# Substitutions in a minibinder against a bacterial peptidase A2 domain-containing protein

The target is a bacterial peptidase A2 domain-containing protein: MTSMGLFRVSAHLTGPTGQNETVELLVDTGATFLVVPRALAERLELRPTRMCPIQTAGGRKETWPLAEVRLRLDGQEVTTPCLIAAEGPALLGAVALESLLLAADPVARRLVPVEGFVGSSPPRSPVHRAA

The starting minibinder is: QPISKEEMEKIIDFFRNSEQGKEFFRDMFPDMSDKEKKDLLENSTDKEFEKFLEKYFEENPEQAKNVKVLVSIVAKQQ

In silico complex, binder last:
């Protein structure tokens, strides 16, 4: 899915050799992975390890280089898969958001914390304690 | 944009002359059998491999761009 994005956030990316930048990411929950354009990937010295199958908004199947990058946002930090695009903006996609325990609020145009789970069952309500 | 002769030579060298490059090639063709991939990577001539890639990139021009990105990034790290 091609998206112009609803809003941007500032995030810090660090590559495997310690090269790092603060960048603007376009929040796009229709994108599976974080997307980093070629020029930024080169400056961060990202190390592609796979060619990842993806489907473009027009339905075309392609394979794009896949690497990993350290992402810091809102005081949290994860290592997340990222696709390297030949061109276009840097995108913040669903895998990275879930890894940070964040969701996009498209009405408020901000990222909001979400609860993490350790299983398929939703958490139960706390058991009432006798006073 | 057509791939220049120099670009094609770099792509062939990248895919055939390192284990990392061979793994990238295998990822690009998930519907090709392991035997066909091995034959192209190990048992074909550079001319046969080039002919395969020329046909593939002619039919899939966006993949030419994606492969150029890959080769450029990995080459700069050496």
């Amino acid at each position: 899915m091609t998206s112009m994005g609803l809003f941007r956030v500032s995030a810090h990316l660090t590559g495997p050799t310690g090269q790092n930048e603060t960048v603007e990411l376009l929040v796009d929950t229709g994108a599976t992975f974080l997307v980093v354009p070629r020029a930024l990937a080169e400056r961060l010295e990202l190390r592609p390890t796979r060619m990842c199958p993806i489907q473009t908004a027009g339905g075309r199947k392609e394979t794009w280089p896949l690497a990993e990058v350290r992402l810091r946002l809102d005081g949290q930090e994860v290592t997340t898969p990222c696709l390297i695009a030949a061109e276009g903006p840097a995108l913040l996609g669903a895998v990275a958001l879930e890894s940070l325990l964040l969701a996009a609020d498209p009405v408020a145009r901000r990222l909001v914390p979400v609860e993490g789970f350790v299983g398929s069952s939703p958490p139960r309500s706390p058991v009432h304690r006798a006073a | 944009q057509p791939i220049s002769k120099e670009e094609m030579e770099k792509i062939i060298d990248f895919f055939r002359n390192s284990e990392q490059g061979k793994e990238f090639f295998r990822d690009m063709f998930p519907d090709m059998s392991d035997k066909e991939k091995k034959d192209l990577l190990e048992n074909s001539t550079d001319k046969e491999f080039e002919k395969f890639l020329e046909k593939y990139f002619e039919e899939n021009p966006e993949q030419a761009k994606n492969v150029k990105v890959l080769v450029s990034i990995v080459a700069k790290q050496q």

All structures and binding effects described here come from computation, not measurement.

Trial 1. With K37Q and I73L, the binder's predicted hold on the target tightens. Position 37, in helix 3, makes no lasting contact either way. In helix 5, L73 keeps the isoleucine's packing against target P48 and I84 and also reaches A41 and E42. That broader fit is the likelier cause, though the substitutions are not tested separately. Both enter the reference.

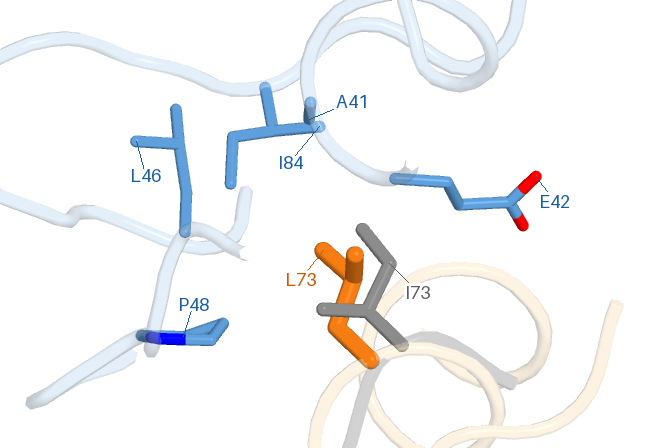
I73L near target A41, E42, P48 and I84, with the old side chain gray, the new one orange and target residues blue. These views use one predicted model apiece and draw its polar contacts as dashes; some don't hold up in repeat predictions, and the text doesn't count them.

Trial 2. Through V69P and L73P, predicted affinity falls steeply. Binder V69 lies against target R38, P65, I84 and A86, next to the patch covered by L73, but with the prolines no reliable bound structure emerges. Proline lacks a backbone amide hydrogen, so the pair probably disrupts helix 5.

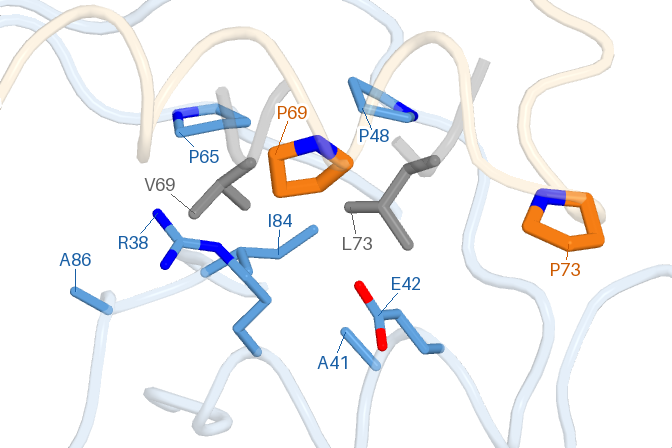
V69P and L73P near target R38, E42, P48, P65 and I84.

Trial 3. Basically, V69I leaves predicted binding where it is. Isoleucine touches the same target residues as valine, while binder S72 loses its hydrogen bond to target E42. The site seems to accept an extra methyl group without rewarding it, and valine stays.

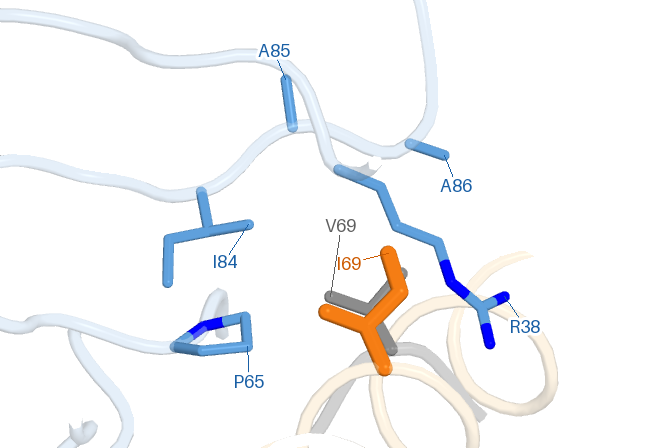
V69I near target R38, P65, I84 and A86.

Trial 4. The D27V variant is predicted to underperform the reference by a wide margin. D27, in helix 2, rests against target R50 and M51 and hydrogen-bonds to the M51 backbone. Valine keeps only the packing on M51. It cannot form that bond or complement the arginine's charge, which likely explains the loss.

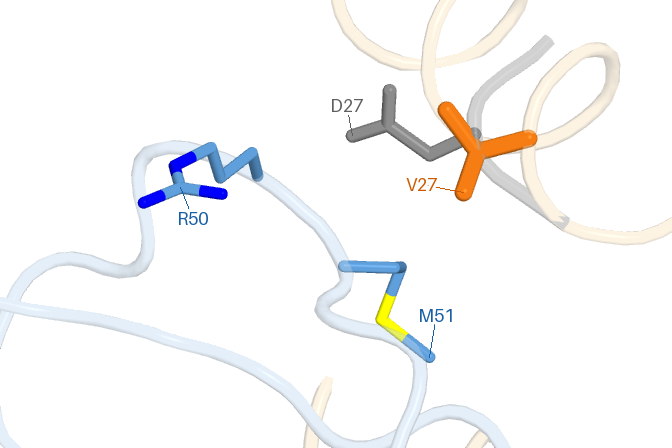
D27V near target R50 and M51.

Trial 5. F24M is a probable improvement in modelled binding. Both side chains, in helix 2, cover target P48, T49, R50 and M51. Binder Q20 gains contact with T49, while binder L70 loses M51 and P65. These contacts do not clearly explain the gain, although flexible methionine may follow the strand better than a rigid ring. M24 joins the reference.

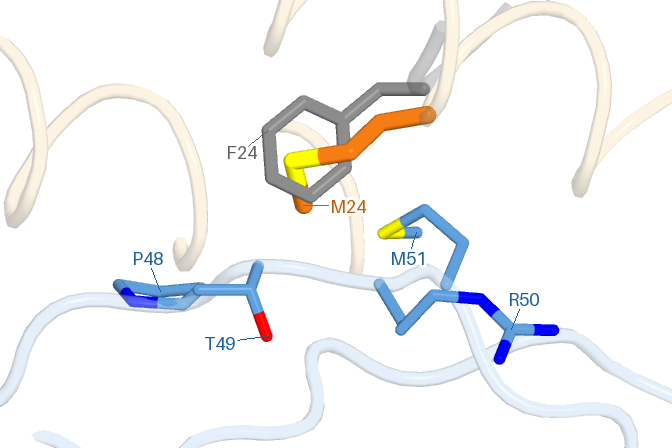
F24M near target P48, T49, R50 and M51.

Trial 6. With Q20I and M24L, the predicted grip loosens sharply. I20 only grazes target P48 and T49, where glutamine sits against T49, and L24 loses methionine's contact with P48. Binder L70 recovers M51 and P65, to no avail. Branched side chains may fit this stretch poorly, but either substitution could be responsible.

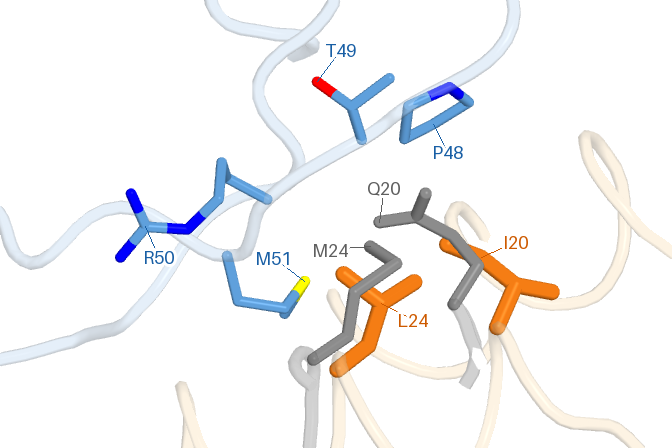
Q20I and M24L near target P48, T49, R50 and M51.

Trial 7. When the binder is modified by Q63D and Q77N, both in helix 5, its computed affinity falls. Q63 packs against target E62 and T63 and hydrogen-bonds to both the backbone and side chain of T63; aspartate retains only the backbone bond. N77 merely brushes target R47, on which Q77 rests. Both shorter residues give up contact, so this pair alone cannot apportion the loss.

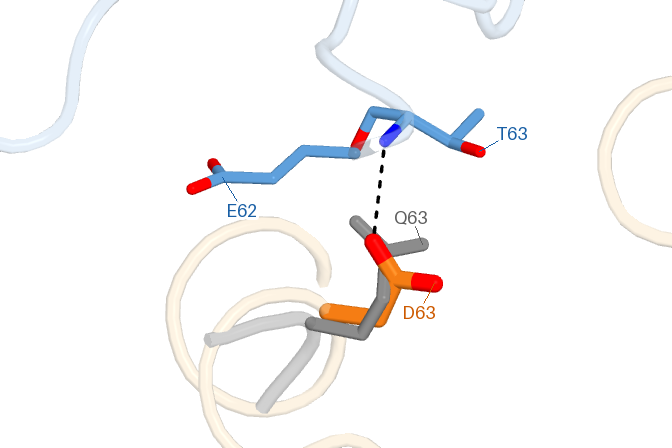
Q63D near target E62 and T63.

Trial 8. Q63W pushes predicted binding far downward. The indole lies against target E62, but the packing and hydrogen bonds with T63 vanish. Bulk appears to be a poor replacement for an amide that can pair with this strand.

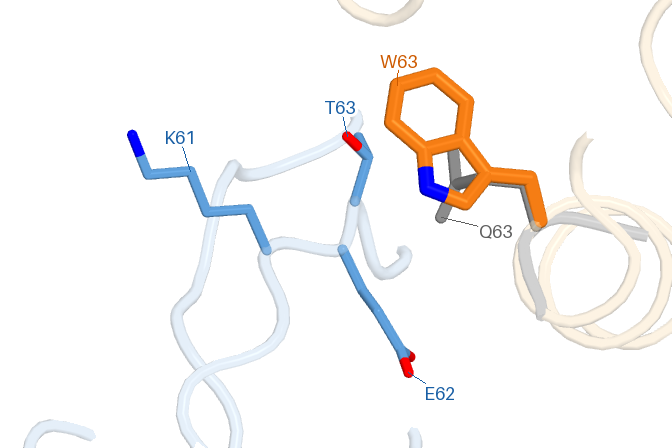
Q63W near target K61, E62 and T63.

Trial 9. The variant carrying I3L and V69I parallels the reference in predicted binding. Binder position 3, in a loop, has no persistent target contact before or after. I69 now also reaches target A85, but the binder loses the K65 salt bridge to target E87 and the S72 hydrogen bond to target R38. These changes may offset each other, and neither substitution is kept.

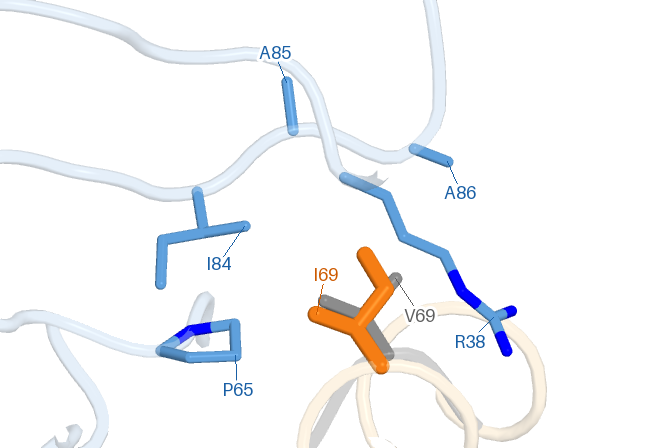
V69I near target R38, P65, I84, A85 and A86.

Trial 10. Q63D on its own is a probable impairment of modelled binding. Again, only the hydrogen bond to the target T63 backbone survives. Aspartate is shorter than glutamine and brings a negative charge near target E62, and both features may hurt. This substitution could account for the loss in trial 7.

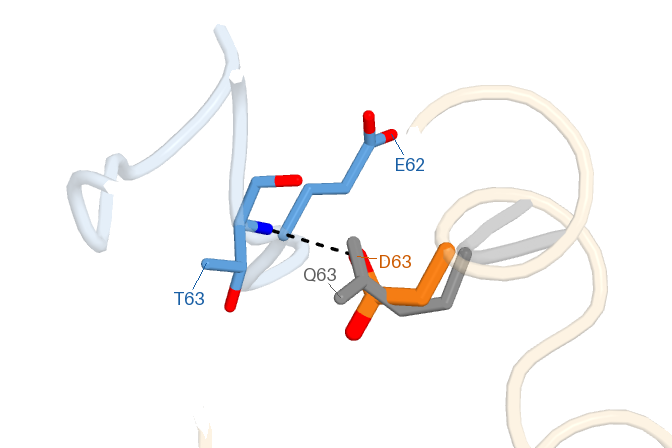
Q63D near target E62 and T63.

Trial 11. With Q77N alone, the predicted hold is essentially unchanged. Asparagine scarcely reaches target R47, so glutamine's contact there seems to contribute little, which again implicates Q63D in trial 7. The reference retains Q77.

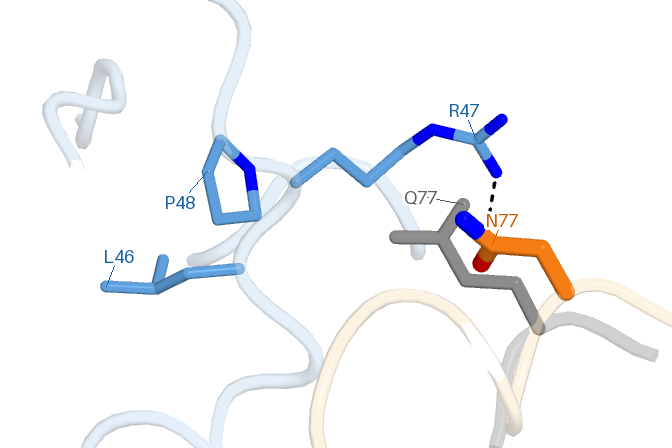
Q77N near target L46, R47 and P48.

Trial 12. Through M28V and L73H, expected affinity drops steeply. V28, in helix 2, still touches target M51. H73 keeps leucine's partners and adds a hydrogen bond to the target E42 backbone, but binder S72 loses its bonds to R38 and E42. A polar ring may suit this largely nonpolar patch poorly and disturb its neighbor, though the smaller valine could also contribute.

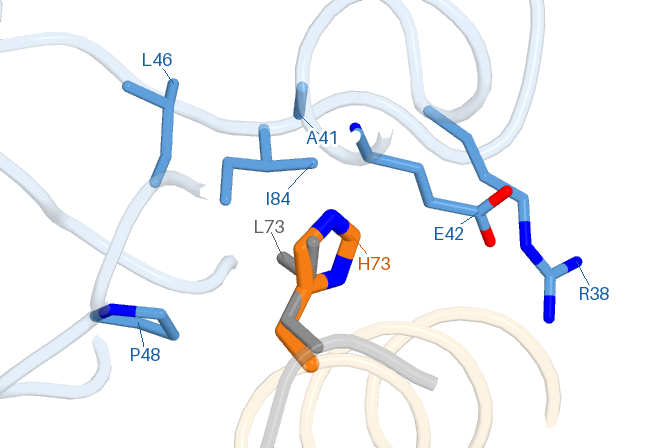
L73H near target R38, A41, E42, P48 and I84.

Trial 13. Basically, E62Q in helix 5 moves predicted binding neither up nor down. Binder E62 lies close to the target's own E62. Glutamine removes that like-charge pairing but also loses contact with target R60, so the effects may cancel. The glutamate stays.

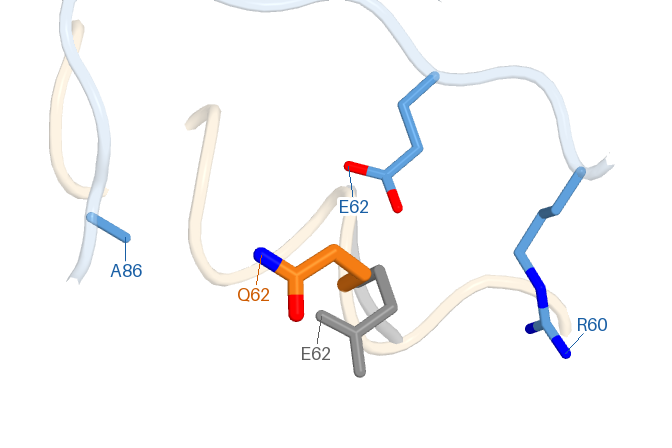
E62Q near target R60, E62 and A86.

Trial 14. The variant with D27P and L73Y is predicted to bind far more weakly than the reference. P27 loses the salt bridge that aspartate makes here with target R50, along with the bond to the M51 backbone, and may distort helix 2. Y73 touches only target P48, perhaps being too large to settle against A41, E42 and I84. Either change could be costly.

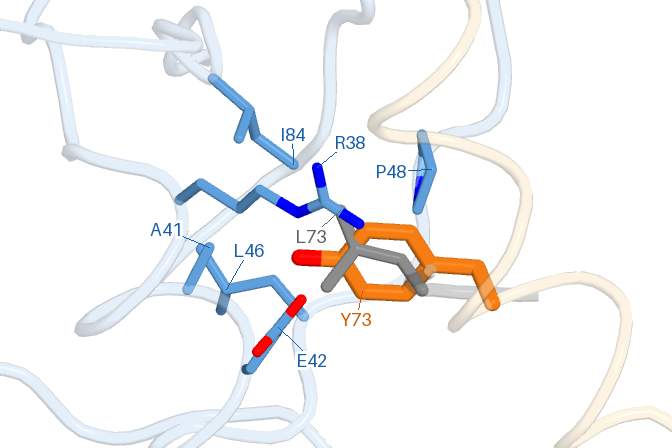
L73Y near target A41, E42, P48 and I84.

Trial 15. S72Y is a likely setback for modelled binding. Serine, in helix 5, hydrogen-bonds to target R38 and E42. Tyrosine lies against both but bonds only to E42, suggesting that a small hydroxyl-bearing residue serves this charged pair better than a large ring.

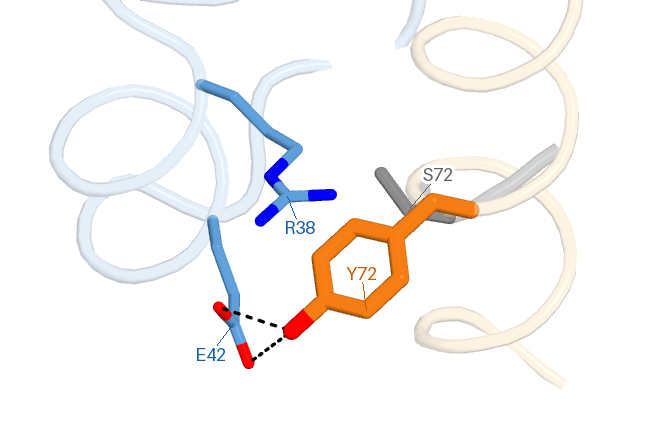
S72Y near target R38 and E42.

Trial 16. With N66Y and V69Y, the computed hold loosens greatly. N66, in helix 5, hydrogen-bonds to target E62 and the T63 backbone. Tyrosine gives up those bonds for packing on P65, A85 and A86 and a bond to the A86 backbone. Y69 leaves P65 and A86 for E42, and the links from binder K65 to E87 and S72 to R38 disappear. The rings probably crowd the interface, though their separate effects are unknown.

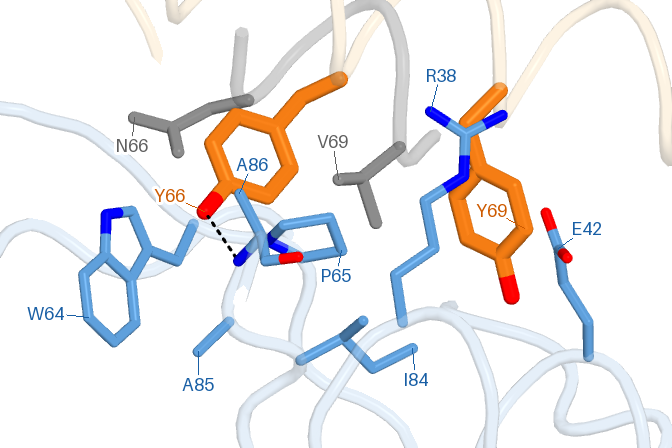
N66Y and V69Y near target R38, W64, P65, I84 and A86.

The best design is the reference from trial 5, which carries F24M, K37Q and I73L and is predicted to bind better than the start: QPISKEEMEKIIDFFRNSEQGKEMFRDMFPDMSDKEQKDLLENSTDKEFEKFLEKYFEENPEQAKNVKVLVSLVAKQQ

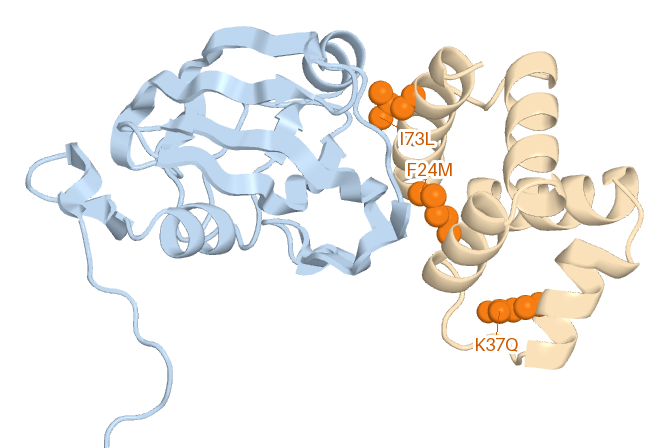
The final complex, with the target pale blue, the binder pale orange and side chains that differ from the start as orange spheres.

For this target, the predictions favor moderately sized nonpolar side chains flanked by well-placed polar ones. On binder helix 2, they favor methionine at 24, along target P48 to M51, and aspartate at 27, facing R50 and the M51 backbone. On helix 5, they favor valine or isoleucine at 69 and leucine at 73, covering the surface around target P65, I84 and P48. Glutamine at binder 63 pairs with target T63, and serine at 72 with R38 and E42. Asparagine at 66 also bonds to the T63 strand, although its role is never isolated.

Binder positions 62 and 77 tolerate the conservative changes tried. The changes to avoid are those that remove the hydrogen bonds of D27, Q63 or S72 and, on evidence partly from paired substitutions, prolines in the contact helices or rings along the binding face of helix 5.